# Exploring a minibinder interface, swap by swap

The target is the peptidase C-terminal archaeal/bacterial domain-containing protein from Paenibacillus.

Target sequence: MLIQATIAPETSESTSNIGDMVVPFAAKMSYTFHDLYPNESIDTDAFTISSTQDIKLTLVQYPVSGSGGTANVRYNLMRNGNIVATLSVNKNYTSTNTTLTFTNAPAGTYYFRIVNQGIPDVDGNGYVN

Starting binder sequence: RYRAKAGGRAHWEDREARRAELVYVLDRFAGVDPVKILMIHFGLSEAQAERLNREYEEVKRER

Structure prediction before any mutation:
């Protein structure tokens, strides 16, 4: 059965009854970056997997507004300060997204080190479910 | 210029940071269905995206 990532928090200052009890998004990790310069990197929050499983990173990336060109971004899967896997995406994703699959990752705590290896400054968003 | 480093779960729990992000992204894609943009960019259900789009509309009116 395909389970959507979670019941998202009711994130607005909802006009529902007292207080919005909706929990935060259930993604194991999510990130946003804006204006990531060529050769600049950012580290995401860490996330933990409890058993050997695929890690799937779903993302969008695109040049900052007013720039031309193509986003070219490297996604390094990090564990204990070391790169344990790398995939690159050299394409703009705006009204569609893409999913990177890192197969058979052992249980442990991971994060991504994201590097703009292209020419334009880039924006991006992503998550691991 | 707005630069967010990593703001996933904590970012969305902070109302002001959430609203700033909604404005940044949805203004960027103003010619595109905002519900679709939110679903694609942040992995939201249609219902979640509709709620956040209503928040974006409120933010726009407040300015």
């Amino acid at each position: 059965m395909l389970i959507q990532a979670t019941i998202a928090p009711e994130t607005s200052e909802s006009t529902s009854n007292i207080g919005d009890m909706v929990v935060p998004f259930a993604a194991k990790m999510s990130y946003t970056f804006h204006d990531l310069y060529p050769n600049e990197s950012i580290d995401t929050d860490a996330f933990t997997i409890s058993s050997t499983q695929d890690i799937k990173l779903t993302l969008v990336q695109y040049p900052v507004s007013g720039s031309g060109g193509t986003a070219n971004v490297r996604y390094n899967l990090m564990r204990n300060g070391n790169i344990v896997a790398t995939l690159s995406v050299n394409k703009n994703y705006t009204s569609t997204n893409t999913t990177l699959t890192f197969t058979n990752a052992p249980a442990g705590t991971y994060y991504f080190r994201i590097v703009n290896q292209g020419i334009p400054d880039v924006d991006g968003n992503g998550y691991v479910n | 210029r707005y630069r967010a480093k990593a703001g996933g779960r904590a970012h969305w729990e902070d109302r002001e940071a959430r609203r700033a992000e909604l404005v940044y992204v949805l203004d960027r894609f103003a010619g595109v269905d905002p519900v679709k943009i939110l679903m694609i960019h942040f992995g939201l259900s249609e219902a979640q995206a509709e709620r956040l789009n209503r928040e974006y509309e409120e933010v726009k009116r407040e300015r």

All structures and outcomes here are computed predictions of the interface, not measurements.

## The N-terminal strand and first helix

Is G7P likely to make the binder stickier toward the target? Yes, it is predicted to be stickier, and it becomes the template, the design on which later swaps are made. The glycine, just past the binder's strand, only grazes target Y31 and T32, whereas proline rests against target D45. The binder shifts, and its K5 gains a salt bridge to target E40. Proline restricts the backbone, which may help hold the strand in place.

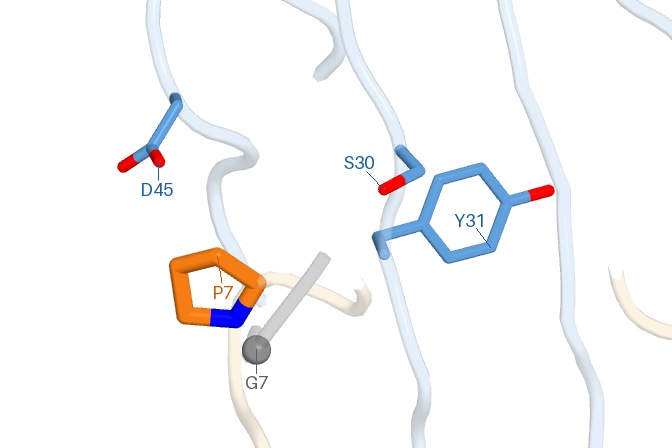
G7P near target S30, Y31 and D45, with the old side chain in gray, the new one in orange and target residues in blue. Here and below, any dashes link polar atoms that lie close in one sampled model; the description keeps to bonds found in a majority of the models.

What's the verdict on E21D? Unfavourable, with much weaker predicted binding. In the binder's first helix, E21 lies against target H34 and hydrogen-bonds to it. Aspartate keeps the charge but only brushes target T32 and H34, and the binder moves. With one carbon fewer, it probably lacks the reach for that bond.

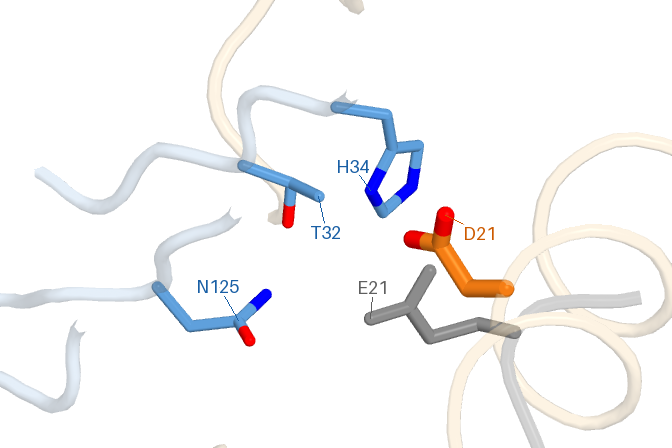
E21D beside target T32, H34 and N125.

Does binding survive Y24N intact? No, it is predicted to weaken sharply. Binder Y24, a helical turn beyond E21, sits against target H34 and D123 and hydrogen-bonds to the latter. The variant cannot be placed reliably, so its contacts are unknown. Asparagine is plausibly too small to replace both the ring's surface and its far-reaching hydroxyl.

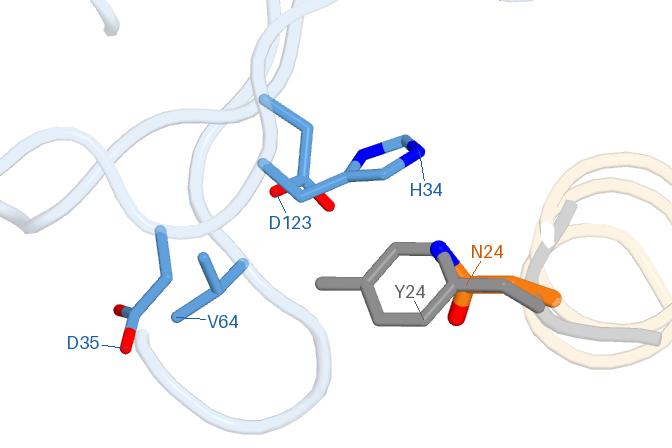
Y24N overlaid on the template's pose, with target H34, D35, V64 and D123.

Is R1Q/K5L/Y24L/R28Q likely to make the binder stickier? No, it is expected to be far less sticky. In the template, R1 and K5 form salt bridges with target D35 and E40, while Y24 and R28 hydrogen-bond to target D123 and the P63 backbone. No dependable arrangement emerges for the variant. Removing three positive charges near an acidic surface may hurt, but this trial isolates no single swap.

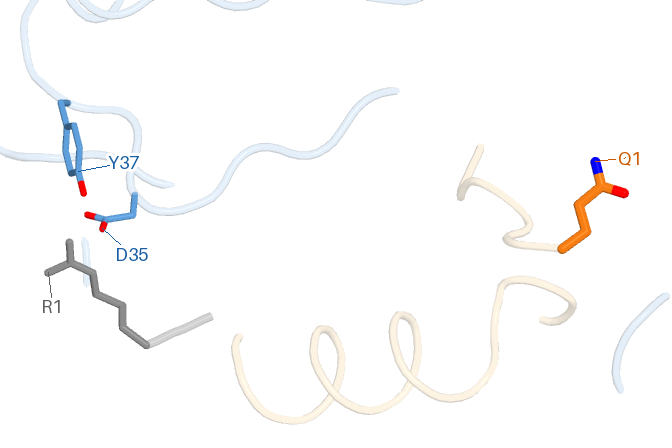
R1Q overlaid on the template's pose, with target D35 and Y37.

What's the verdict on R3L? Unfavourable, as modelled binding weakens. Binder R3, just ahead of the strand, forms a salt bridge with target E40, hydrogen-bonds to the target's D35 backbone and leans on its Y37. Leucine can make neither polar link and meets target I42 instead. The binder shifts, losing the backbone bond from its A4 to target H34 and the salt bridge from its K5 to target E40.

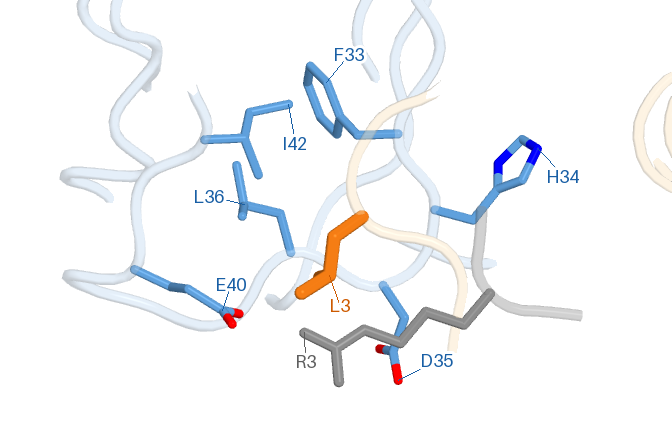
R3L with the old binder laid onto the new pose, among target residues including D35, E40 and I42.

## The second helix and its target partners

Does binding survive I40V intact? Yes, and it is predicted to improve, so V40 joins P7 in the template. Like isoleucine, valine in this second-helix position nestles against target S95, T96 and N97, with its backbone bonded to N97. Nearby, binder I37 gains contact with target S95 and binder H41 bonds to target N125, though some contacts elsewhere disappear. The smaller branched side chain may let the helix settle more comfortably.

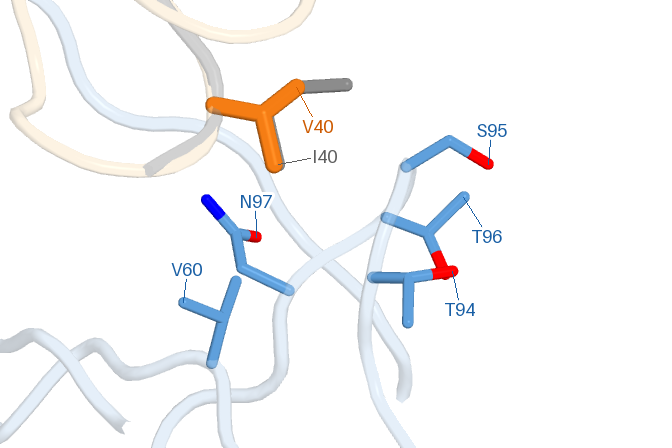
I40V with target V60, T94, S95, T96 and N97.

Is H41M likely to make the binder stickier? No, the prediction is that it becomes much less sticky. Binder H41 fits against target V60, Y62 and N125, hydrogen-bonding to N125 and the target's T94 backbone. The methionine variant has no trustworthy placement. Its flexible, nonpolar side chain cannot reproduce those bonds, suggesting that this site needs more than hydrophobic bulk.

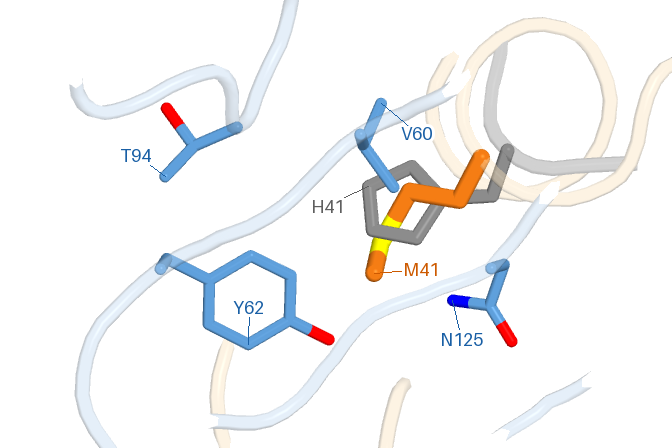
H41M overlaid on the template's pose, with target V60, Y62, T94 and N125.

## The loops and neighbouring helices

What's the verdict on E13G? Strongly unfavourable for predicted binding. Binder E13 lies in a loop and only skims target V22, and where the variant sits is uncertain. The contacts don't explain so large a loss, although glycine might make the loop too flexible.

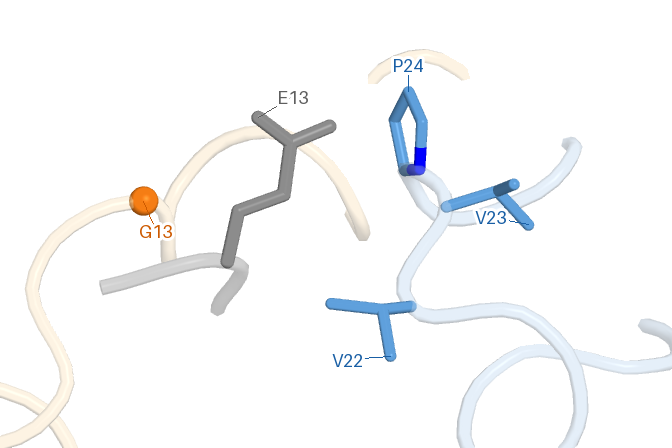
E13G overlaid on the template's pose, with target V22, V23 and P24.

Does binding survive R3E intact? No, computed binding weakens. Glutamate gives up arginine's hold on target D35, Y37 and E40 for a glancing contact with target H34. As with leucine, binder A4 loses its backbone bond and binder R1 switches from target D35 to E40. Charge repulsion may contribute, but neutral leucine also does worse, so the missing arginine contacts are the simpler explanation.

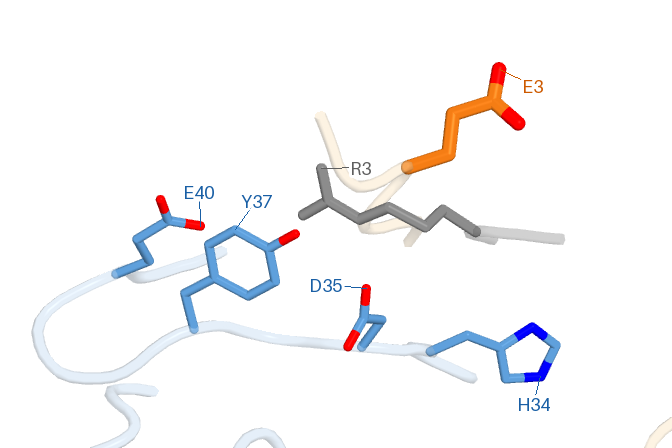
R3E beside target H34, D35, Y37 and E40.

Is F42S likely to make the binder stickier? No, it is modelled as far less sticky. F42, in the binder's second helix, presses against target N125, while serine makes only a faint contact with target Y127. A large ring probably covers this part of the target's sheet in a way that a small polar group cannot.

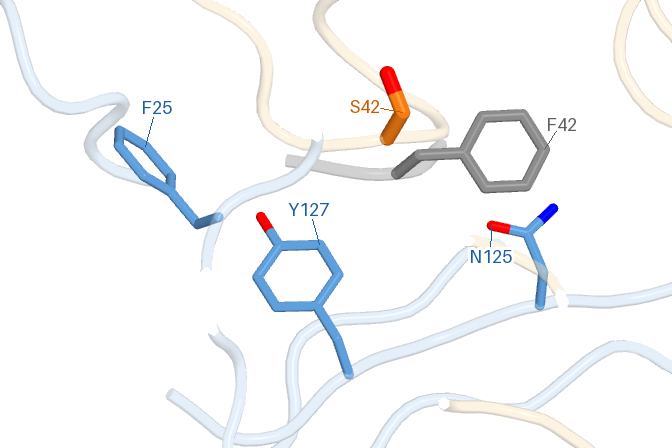
F42S with target F25, N125 and Y127.

What's the verdict on R51V? Unfavourable, with weaker binding expected. R51, in the binder's third helix, hardly reaches target I18, and valine makes no lasting contact. Binder R9 loses its bond to the target's F25 backbone, and binder I37 parts from target S95. The effect may be indirect, since the position's own contacts explain little.

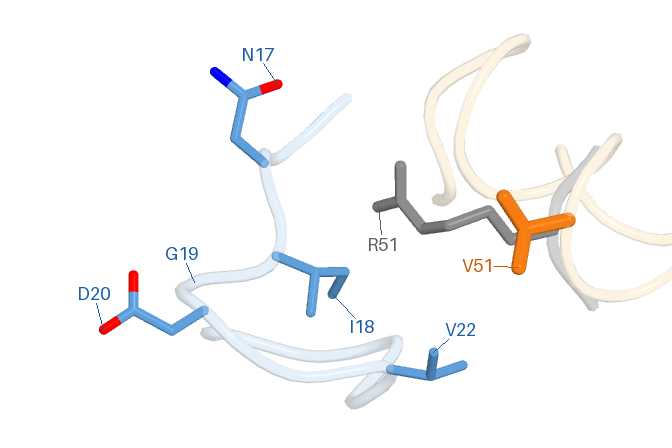
R51V near target N17, I18, G19, D20 and V22.

Does binding survive R1E/G8A/R9H/L44M intact? No, predicted binding falls steeply. These loop swaps remove the salt bridge from binder R1 to target D35, the bonds from binder R9 to the target backbone at F25 through A27, and the contact between binder L44 and target F25. In the shifted binder, E1 and M44 find no steady partner, while A8 and H9 merely brush the target strand around T32. With several anchors gone together, no one swap can be blamed.

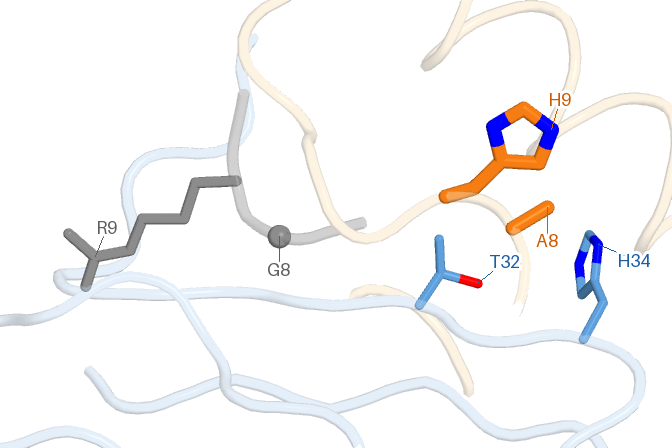
R9H and G8A with the old binder laid onto the new pose, near target T32 and H34.

## The strand pairing and its surroundings

Is A6M/Y24H/R28F/S45N likely to make the binder stickier? No, it is predicted to be much less sticky. The template's A6 pairs its backbone with target T32, its Y24 engages target H34 and D123, and its R28 reaches target Y62, P63 and S65. Binder S45 has no regular partner. The variant's position is unresolved. Disturbing Y24 and R28 is a plausible cause, since every trial replacing Y24 fares badly, but these swaps are not tested separately.

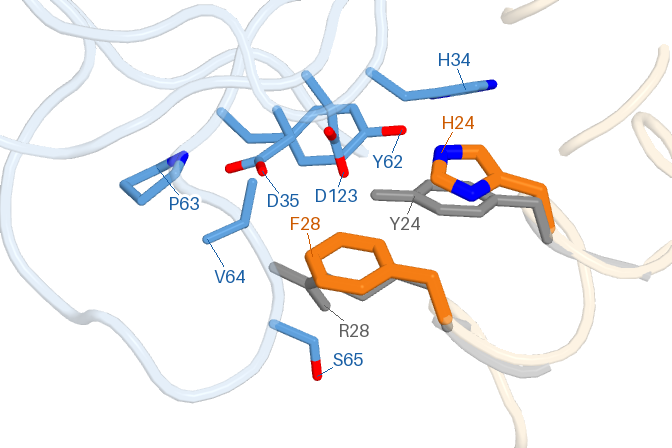
R28F and Y24H overlaid on the template's pose, with target residues including H34, Y62, P63 and D123.

What's the verdict on R3Q? Unfavourable, with weaker computed binding. Glutamine keeps none of arginine's contacts with target D35, Y37 and E40. The binder moves, and its A4 and A6 lose their backbone bonds to target H34 and T32. Nonpolar, acidic and neutral polar replacements all fall short, suggesting that arginine's length and charge help secure the strand pairing.

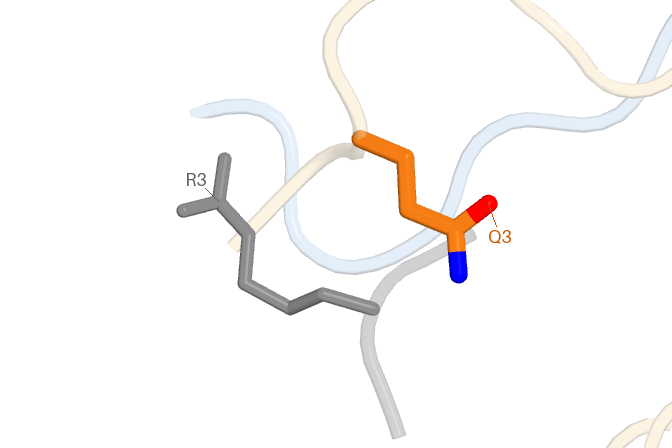
R3Q with the old binder laid onto the new pose.

Does binding survive A6Y/R15P/V32E/F42Y intact? Yes, and modelled binding improves, so all four swaps enter the template. Binder Y6 keeps the backbone bond to target T32 and now also packs against that residue, while binder Y42 preserves the ring contact with target N125. Binder position 15 still has no steady contact, and E32 only just reaches target S95. Binder K5 gains a bond to the target's S41 backbone, though hydrogen bonds from binder E21 to target T32 and binder H41 to target N125 are lost. A snugger strand may explain the gain, but no swap can take sole credit.

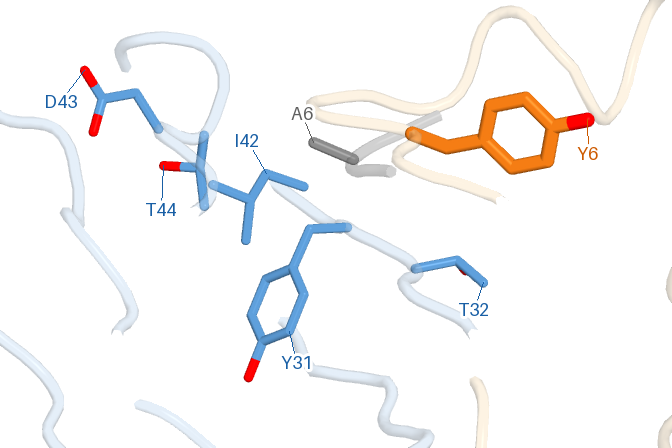
A6Y beside target Y31, T32, I42, D43 and T44.

Is A4V/Y6Q/R18M/R51Q likely to make the binder stickier? No, predicted binding is about unchanged, and the template stays as it is. Binder V4 and Q6 retain the backbone bonds to target H34 and T32, and both side chains lie against T32. Binder M18 trades a marginal contact with target V22 for packing against target M21, while binder Q51 loses faint contacts with target N17 and M21. The strand seems to tolerate these side chains, although gains and losses could be cancelling.

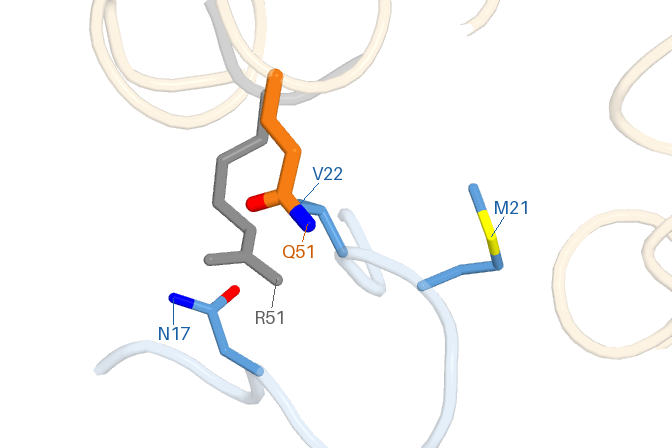
R51Q near target N17, M21 and V22.

## The interface as a whole

The best design carries A6Y/G7P/R15P/V32E/I40V/F42Y. Its interface is modelled with confidence, and it is predicted to bind far better than the starting binder.

Final sequence: RYRAKYPGRAHWEDPEARRAELVYVLDRFAGEDPVKILMVHYGLSEAQAERLNREYEEVKRER

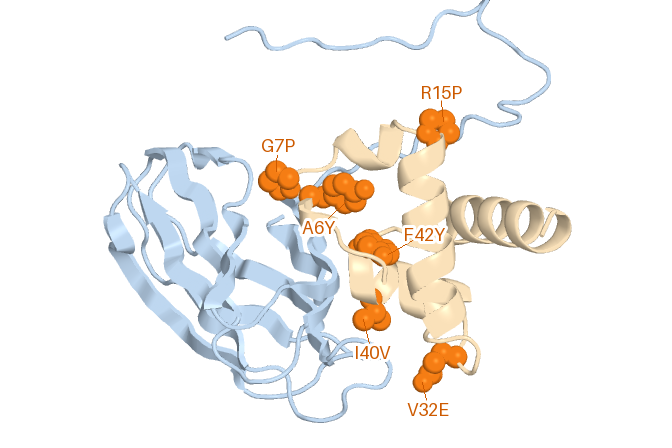
The whole final complex, with the target in pale blue, the binder in pale orange and side chains that differ from the start as orange spheres.

What does this target want from a binder? The predictions favour a strand whose backbone at positions 4 and 6 pairs with target H34 and T32, followed by proline at 7. Alanine or valine at 4 and tyrosine or glutamine at 6 appear compatible with that pairing. Positive side chains at binder positions 1, 3 and 5 meet the acidic target D35 and E40, with the clearest evidence for arginine at 3.

In the binder's helices, the predictions favour glutamate at 21 and tyrosine at 24 against target H34, valine at 40 against the target's S95 to N97 loop, histidine at 41 beside target Y62 and T94, and an aromatic ring at 42 over target N125. Binder R9, R28 and L44 also make contacts, though none is tested alone. The swaps to avoid are those that shorten binder 21, strip the rings from 24, 41 or 42, or replace R3. Glycine at 13 and valine at 51 are also disfavoured, even though those positions scarcely meet the target.